Designing a minibinder against a Streptomyces HEPN domain

The target is a RiboL-PSP-HEPN domain-containing protein from Streptomyces.

Target sequence: MGGADLSAGPLTTSGEKTILEIASLISRATEHDIGSNIVNFATLAEAHVDRALKKLIDLSGALENRVGHQFYKELHDSIYRSWDSRYKWISQAFDVNIAGAKFAQDFKLLIELRNAIVHGGGRLTAMQTAKIPQMMKLKDGMSRILHAEIHGHDIFLDQRAANAAAKVCREYIIQFDTAVISLHKSFDV

Starting binder: MRIDDFSDEELMDALEAGMRRAGGDPDDLSQVRAFIRVYLGFDEDDERFKALERLAEERKRRRRR

Predicted complex (target, then binder):
């Protein structure tokens, strides 16, 4: 049995592999791929969570017969459509309640930054700008936590932002895995 | 086990093993620095980062002899 490490707990096989992939990408980063790297880091962390959630569903026995398999097939897109849906399933089905934690709030900022890069073309999206107090809070968090500077609606990124995104993803993966394992002993994915 | 309980040599062994699994090159010091930061979680101003960076340079020299 291992004790706690700097991550404050154990790490799954998928979690370690995901952190190593992020480290590999940052180690080869250039100024021309900062935005794509940030998107990739968020996507890699998200894929890890999706693998972990699928494994939890498998271990629950829900997919052991054709009816359960058909329900999962039909619910698949709903489960993985949004982070709200992911957290709802993780909390309500598996009793892992992490959405309000600091590491998850920081990761949420990264997901918003990814949305702006991918769907906003490097600008904040219409949904992100719809309510001024919420937009200003988002801009403050992106600057403070992710070093992503927002001028008007335009996003400006440099290597500091890529490094911050990698750090937010590392912390999220470690704390996510620790939380799952604390409630589902022997869990690995 | 806490990361603080490992020696610099033990941490470097783990780092290099992780780097090789990820396709990295332990003789590329810029890659090593990135992995110290992202995989091990030490910031550049941390004394442990500096110690591991120095050890990586020493190991590189020994491998090239």

None of these binders has been made or tested, so every structure and binding effect is a prediction.

We begin with Ala34Phe, in the binder's second helix, which underperforms badly in silico. The ring meets the same target residues as alanine, Ile26 and Ser27. Meanwhile, binder Val38 loses target Ile22, and binder Asp43 loses its salt bridge to target Lys167, so the added bulk may unsettle its neighbours. We keep the starting design.

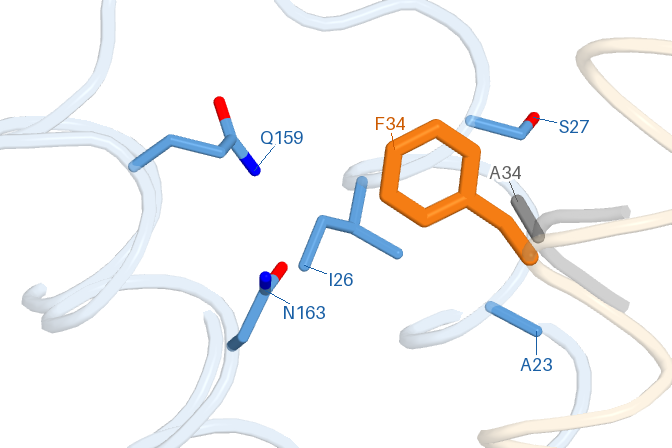
Ala34Phe near target Ile26 and Ser27, with the old side chain gray, the new one orange and target residues blue. Only one of the repeated predictions is pictured each time, with dashes for its possible hydrogen bonds; the text goes by what most predictions agree on, which may be fewer bonds.

Arg37Met, on the same helix, is predicted to boost binding. Arginine hydrogen-bonds to target Asn163, whereas methionine rests against both Asn163 and Lys167. A neutral, flexible chain plausibly suits a lysine neighbour better than another positive charge does. Although binder Ile3 and Ala22 lose contacts, this variant becomes the incumbent.

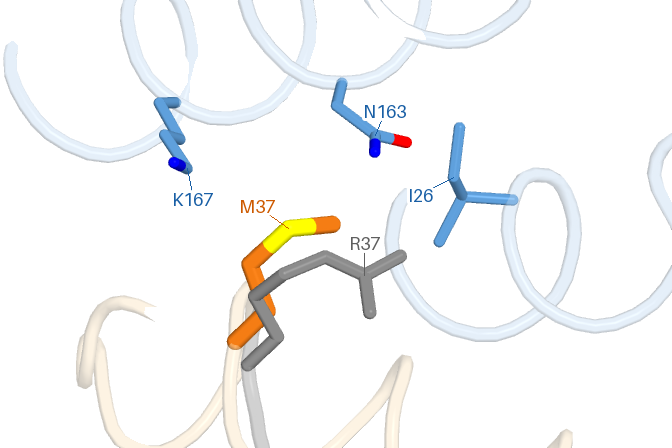
Arg37Met with target Ile26, Asn163 and Lys167.

Arg2Pro, in the opening loop, leaves predicted binding essentially unchanged. Arginine only grazes target Ala8 and proline finds no lasting partner, so little seems to be at stake. Arg2 stays.

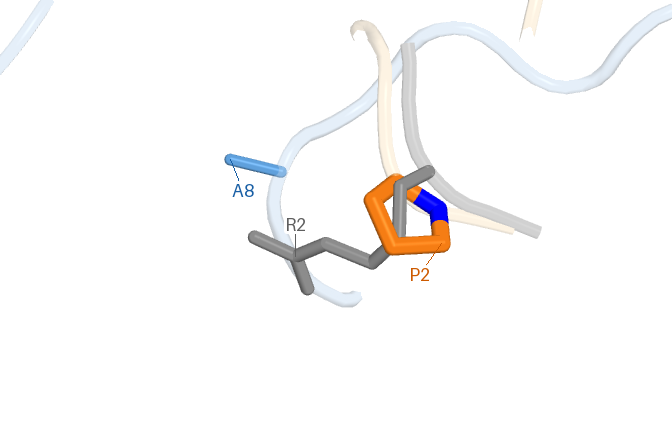
Arg2Pro near target Ala8.

Together, Arg2Met, Phe6Tyr and Phe35Ile are predicted to diminish binding sharply. The loop positions, 2 and 6, give up only faint contacts. In the second helix, however, Phe35 spreads across target Leu20, Ala23, Ser24 and Ser27, while isoleucine just brushes Leu20 and Ala23. Losing that broad ring is the likeliest cause, though it is not tested alone.

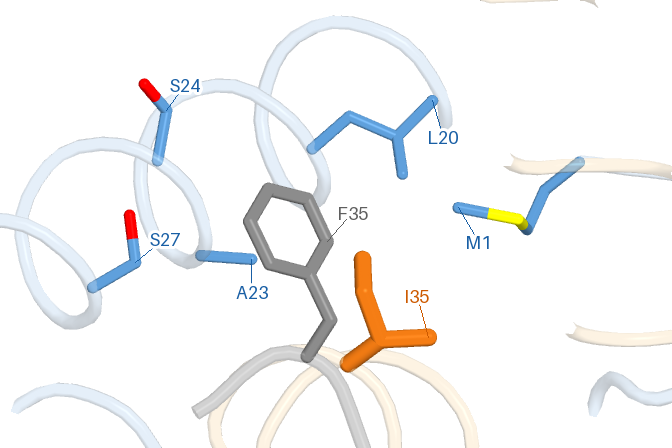
Phe35Ile with target Leu20, Ala23, Ser24 and Ser27.

Leu11Gly, Ala34Tyr and Val38Tyr together perform about as well as the incumbent in silico. Glycine drops a marginal first-helix contact with target Leu6, and Tyr34 keeps target Ile26 and Ser27. Tyr38 gives up target Ile22 but reaches Ile26, Asn163, Ala166 and Lys167. The binder shifts, and its Met37 loses both partners, so gains and losses may cancel. None is retained.

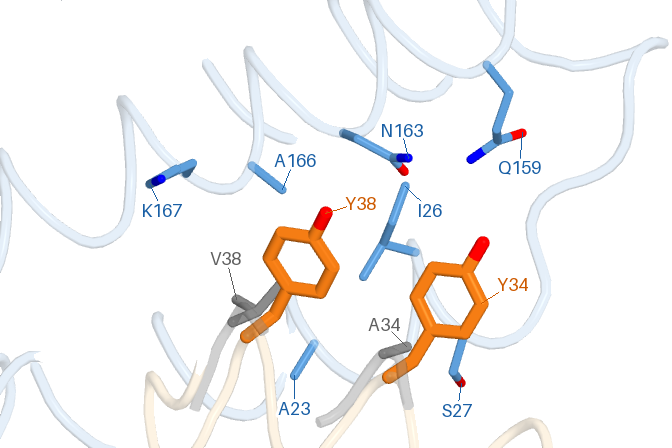
Val38Tyr and Ala34Tyr with target Ile26, Ser27, Asn163, Ala166 and Lys167.

Tyr39Val, late in the second helix, underperforms in silico. Tyrosine lies against target Leu6, Glu16 and Leu20 and hydrogen-bonds to Glu16. Valine keeps only the backbone hydrogen bond to target Arg170, apparently lacking both the reach and the polar tip for the rest.

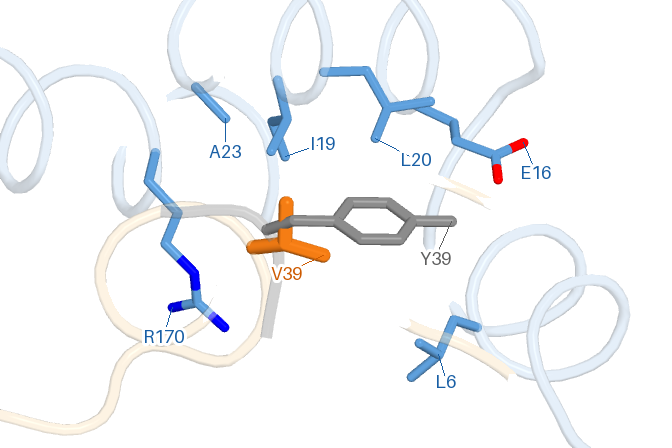
Tyr39Val with target Leu6, Glu16, Leu20 and Arg170.

With Val38Met, Tyr39Asp and Asp43Gln, predicted binding falls steeply. Met38 adds contact with target Ala166 and Arg170, but Asp39 abandons the tyrosine's partners for the backbone of target Gly3 and Ala4. In the following loop, neutral Gln43 touches target Lys167 without a salt bridge. The binder also moves, and its Leu40 loses a backbone hydrogen bond to Arg170. We cannot single out one mutation.

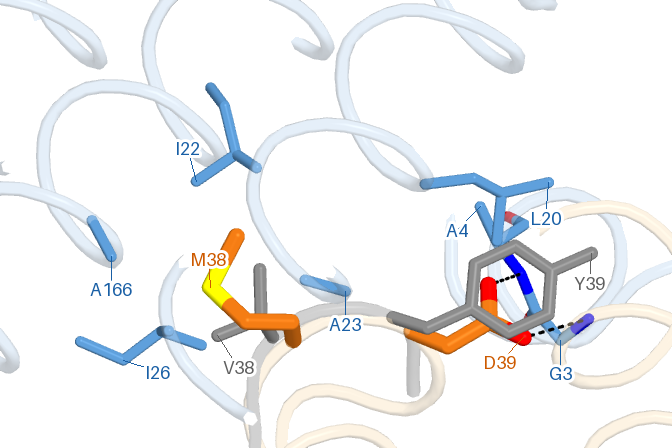
Tyr39Asp and Val38Met with target Gly3, Ala4, Ile22, Ala23 and Ala166.

Gly41Ala, just past the second helix, is predicted to diminish binding greatly. Glycine hardly meets target Arg170; alanine presses against it, and the hydrogen bond from binder Leu40's backbone to that arginine disappears. Perhaps the methyl crowds the arginine, or the turn needs a backbone shape that glycine adopts more easily.

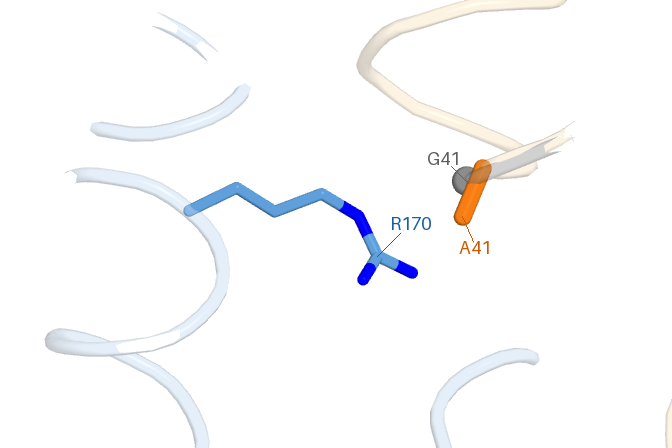
Gly41Ala beside target Arg170.

Next door, Leu40Lys makes no appreciable difference in silico. Both residues hydrogen-bond to target Arg170 through the backbone, which probably explains the tolerance. Binder Val38 picks up target Ile26 and Ala166 without evident benefit, and leucine stays.

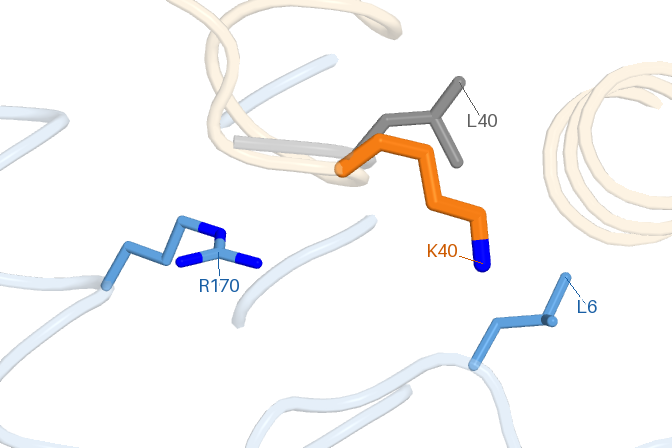
Leu40Lys with target Leu6 and Arg170.

The combination of Ala34Val, Tyr39Leu and Leu40Asn underperforms severely in silico. The binder cannot be placed reliably, so we have no new contacts to read. Removing Tyr39's ring and hydroxyl is a reasonable suspect, given the valine result, but the cause remains open.

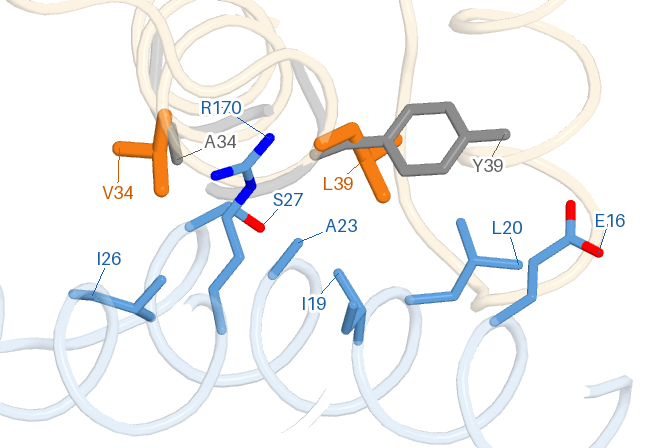
Tyr39Leu and Ala34Val with target Glu16, Leu20, Ile26 and Ser27.

Ala34Leu is predicted to diminish binding by a wide margin. Like alanine, leucine touches target Ile26 and Ser27. Elsewhere, binder Ala22 gains a backbone hydrogen bond to target Ser24, and binder Val38 reaches target Ala166. These contacts do not explain the drop.

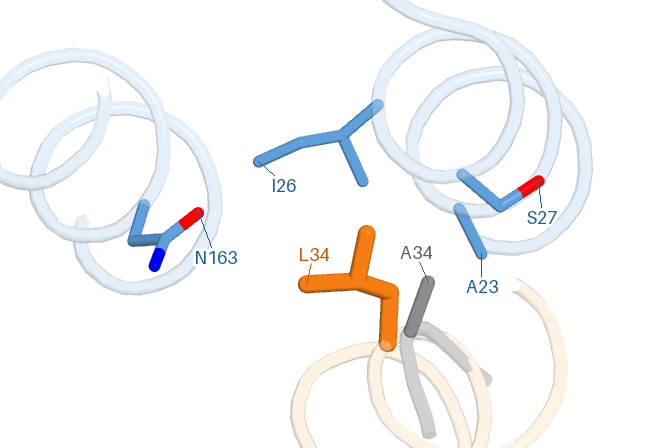
Ala34Leu with target Ala23, Ile26, Ser27 and Asn163.

In the first helix, Gly18Val underperforms the incumbent in silico. Valine turns a glancing contact with target Leu20 into real packing, but binder Arg21 loses its salt bridge to target Glu16. The hydrophobic gain seems not to repay that loss.

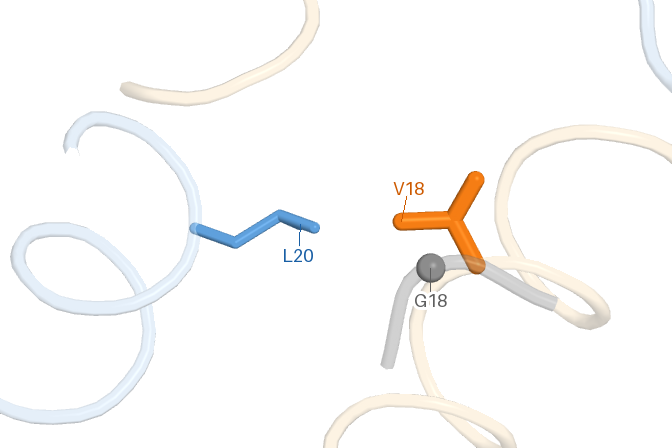
Gly18Val beside target Leu20.

Leu40Gln is roughly neutral for predicted binding. The backbone hydrogen bond to target Arg170 survives, as it does with lysine, suggesting again that the main chain does the work here. The incumbent stands.

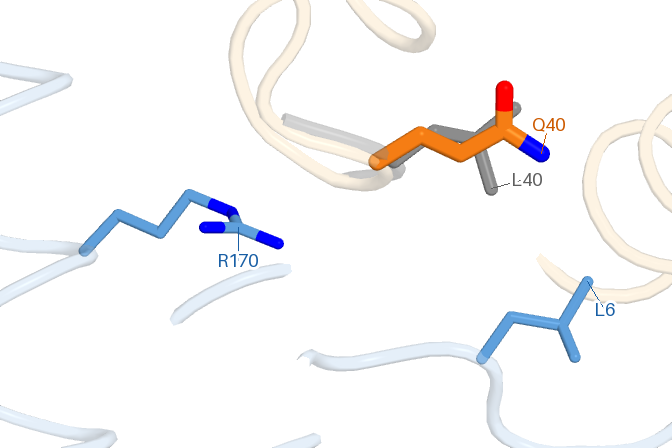
Leu40Gln with target Leu6 and Arg170.

Now we return to Ala34Phe, which outperforms the incumbent in silico. The ring again meets target Ile26 and Ser27, and binder Val38 again loses target Ile22, but binder Asp43 keeps its salt bridge to target Lys167. The only sequence difference from the earlier attempt is Met37, about one helical turn away, which may accommodate the ring better than arginine does. Since leucine fares poorly in this same background, shape probably matters beyond hydrophobicity. Phe34 joins Met37 in the new incumbent.

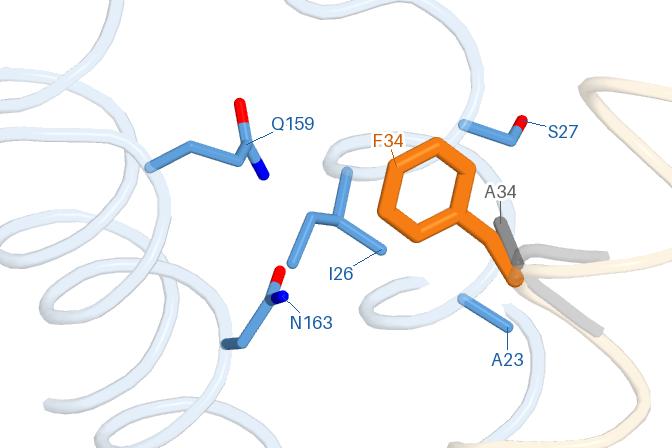
Ala34Phe with target Ala23, Ile26, Ser27, Gln159 and Asn163.

Gln31Ser, earlier in that helix, has little effect on predicted binding. Glutamine leans on target Ser27, which the shorter serine scarcely reaches. Binder Phe35 also loses Ser27, while binder Val38 regains target Ile22, perhaps an even exchange. We keep glutamine.

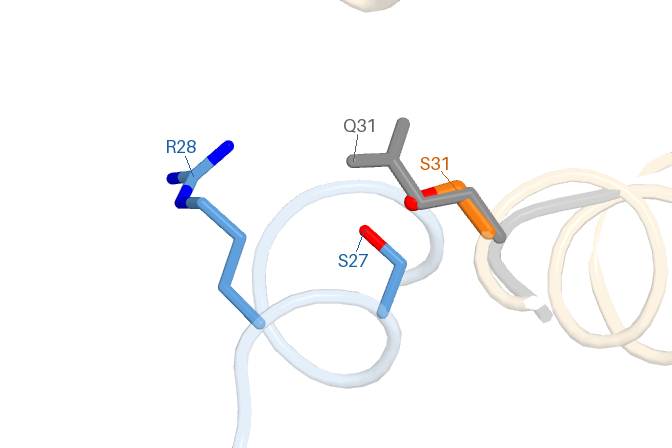
Gln31Ser with target Ser27 and Arg28.

Val38Ile matches the incumbent in silico, more or less. Isoleucine preserves the contact with target Ala23 and the backbone hydrogen bond to target Arg170, and extends to Ala166. There seems to be room for the extra carbon but little reward, so valine remains.

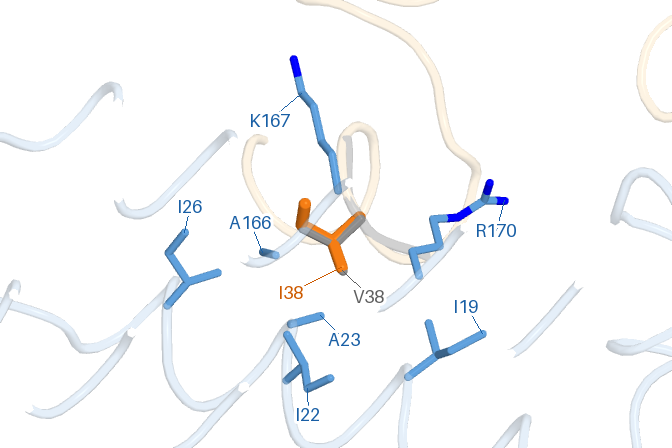
Val38Ile with target Ala23, Ala166 and Arg170.

Ala14Ile, Ala22Val and Asp43Glu are jointly predicted to boost binding. In the first helix, Ile14 loses alanine's contact with target Leu6. Val22 keeps target Leu20, adds packing with Lys17 and Ser24, and its backbone hydrogen bond moves from Ser24 to Arg28. Glu43 preserves the salt bridge to target Lys167, while binder Arg21 gains target Leu20 and binder Val38 gains target Ala166. Valine's wider coverage could contribute, but no variant isolates it. All three enter the incumbent.

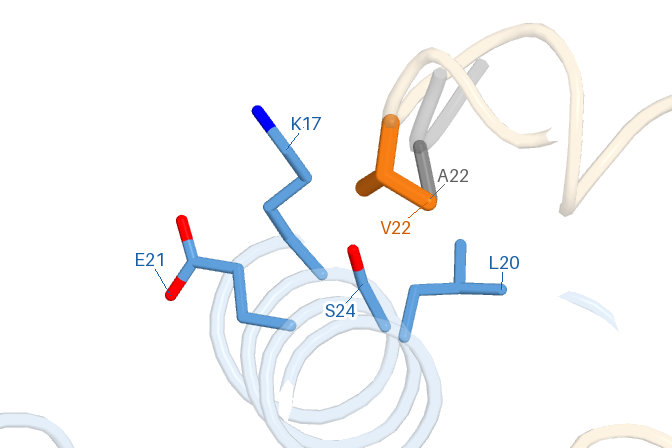
Ala22Val with target Lys17, Leu20, Glu21 and Ser24.

Gly18Met is predicted to diminish binding. Methionine settles against target Leu20, which glycine only skims, but binder Arg21 loses both Leu20 and its salt bridge to target Glu16, and binder Val22 loses target Lys17. As with valine, a side chain here appears to displace more useful interactions.

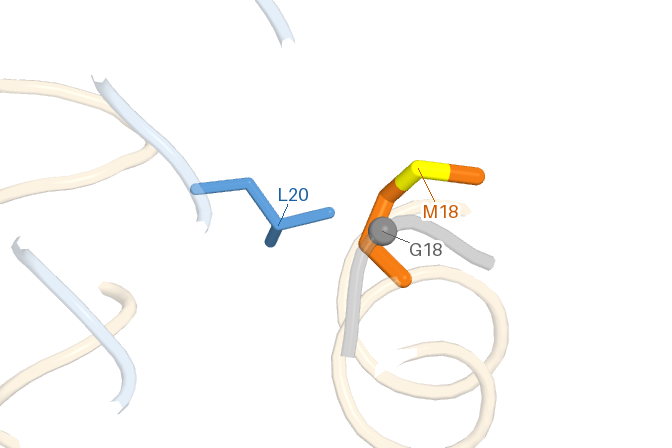
Gly18Met beside target Leu20.

The best design therefore carries Ala14Ile, Ala22Val, Ala34Phe, Arg37Met and Asp43Glu. It far outperforms the starting binder in silico, and its interface is predicted with confidence.

Final binder: MRIDDFSDEELMDILEAGMRRVGGDPDDLSQVRFFIMVYLGFEEDDERFKALERLAEERKRRRRR

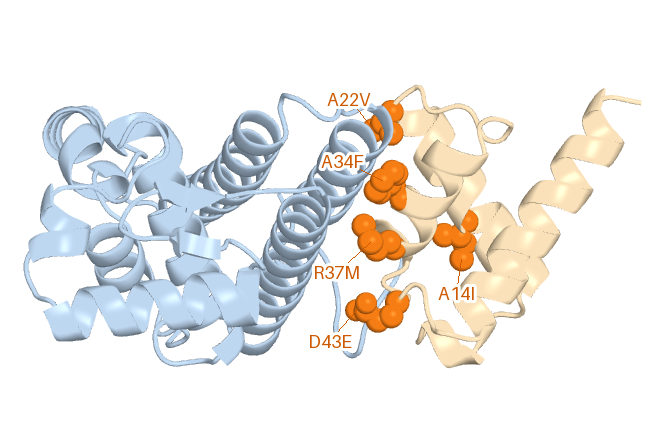
The whole final complex, with the target pale blue, the binder pale orange and side chains that differ from the start as orange spheres.

What does this target want? The predictions favor aromatic residues along the binder's second helix: Phe35 across target Leu20, Ala23, Ser24 and Ser27, and Tyr39 against target Leu6 and Leu20, with its hydroxyl available to Glu16. They favor neutral Met37 beside target Asn163 and Lys167 and, with that methionine present, Phe34 over target Ile26 and Ser27. Valine or isoleucine serves at binder position 38, and the best design has a compact valine at 22.

Around this core, the favored designs keep salt bridges from binder Arg21 to target Glu16 and from an acidic residue at binder position 43 to target Lys167. Backbone hydrogen bonds tie binder residues 38 to 40 to target Arg170, and 22 and 23 to target Arg28. Binder positions 2, 31 and 40 tolerate the single substitutions tried.

The predictions argue against replacing the binder's Tyr39 or, less certainly, Phe35 with smaller residues, against leucine at 34, and against pairing Phe34 with Arg37. They also favor leaving glycine at binder positions 18 and 41, where each added side chain gains a contact but costs a neighbour its salt bridge or hydrogen bond.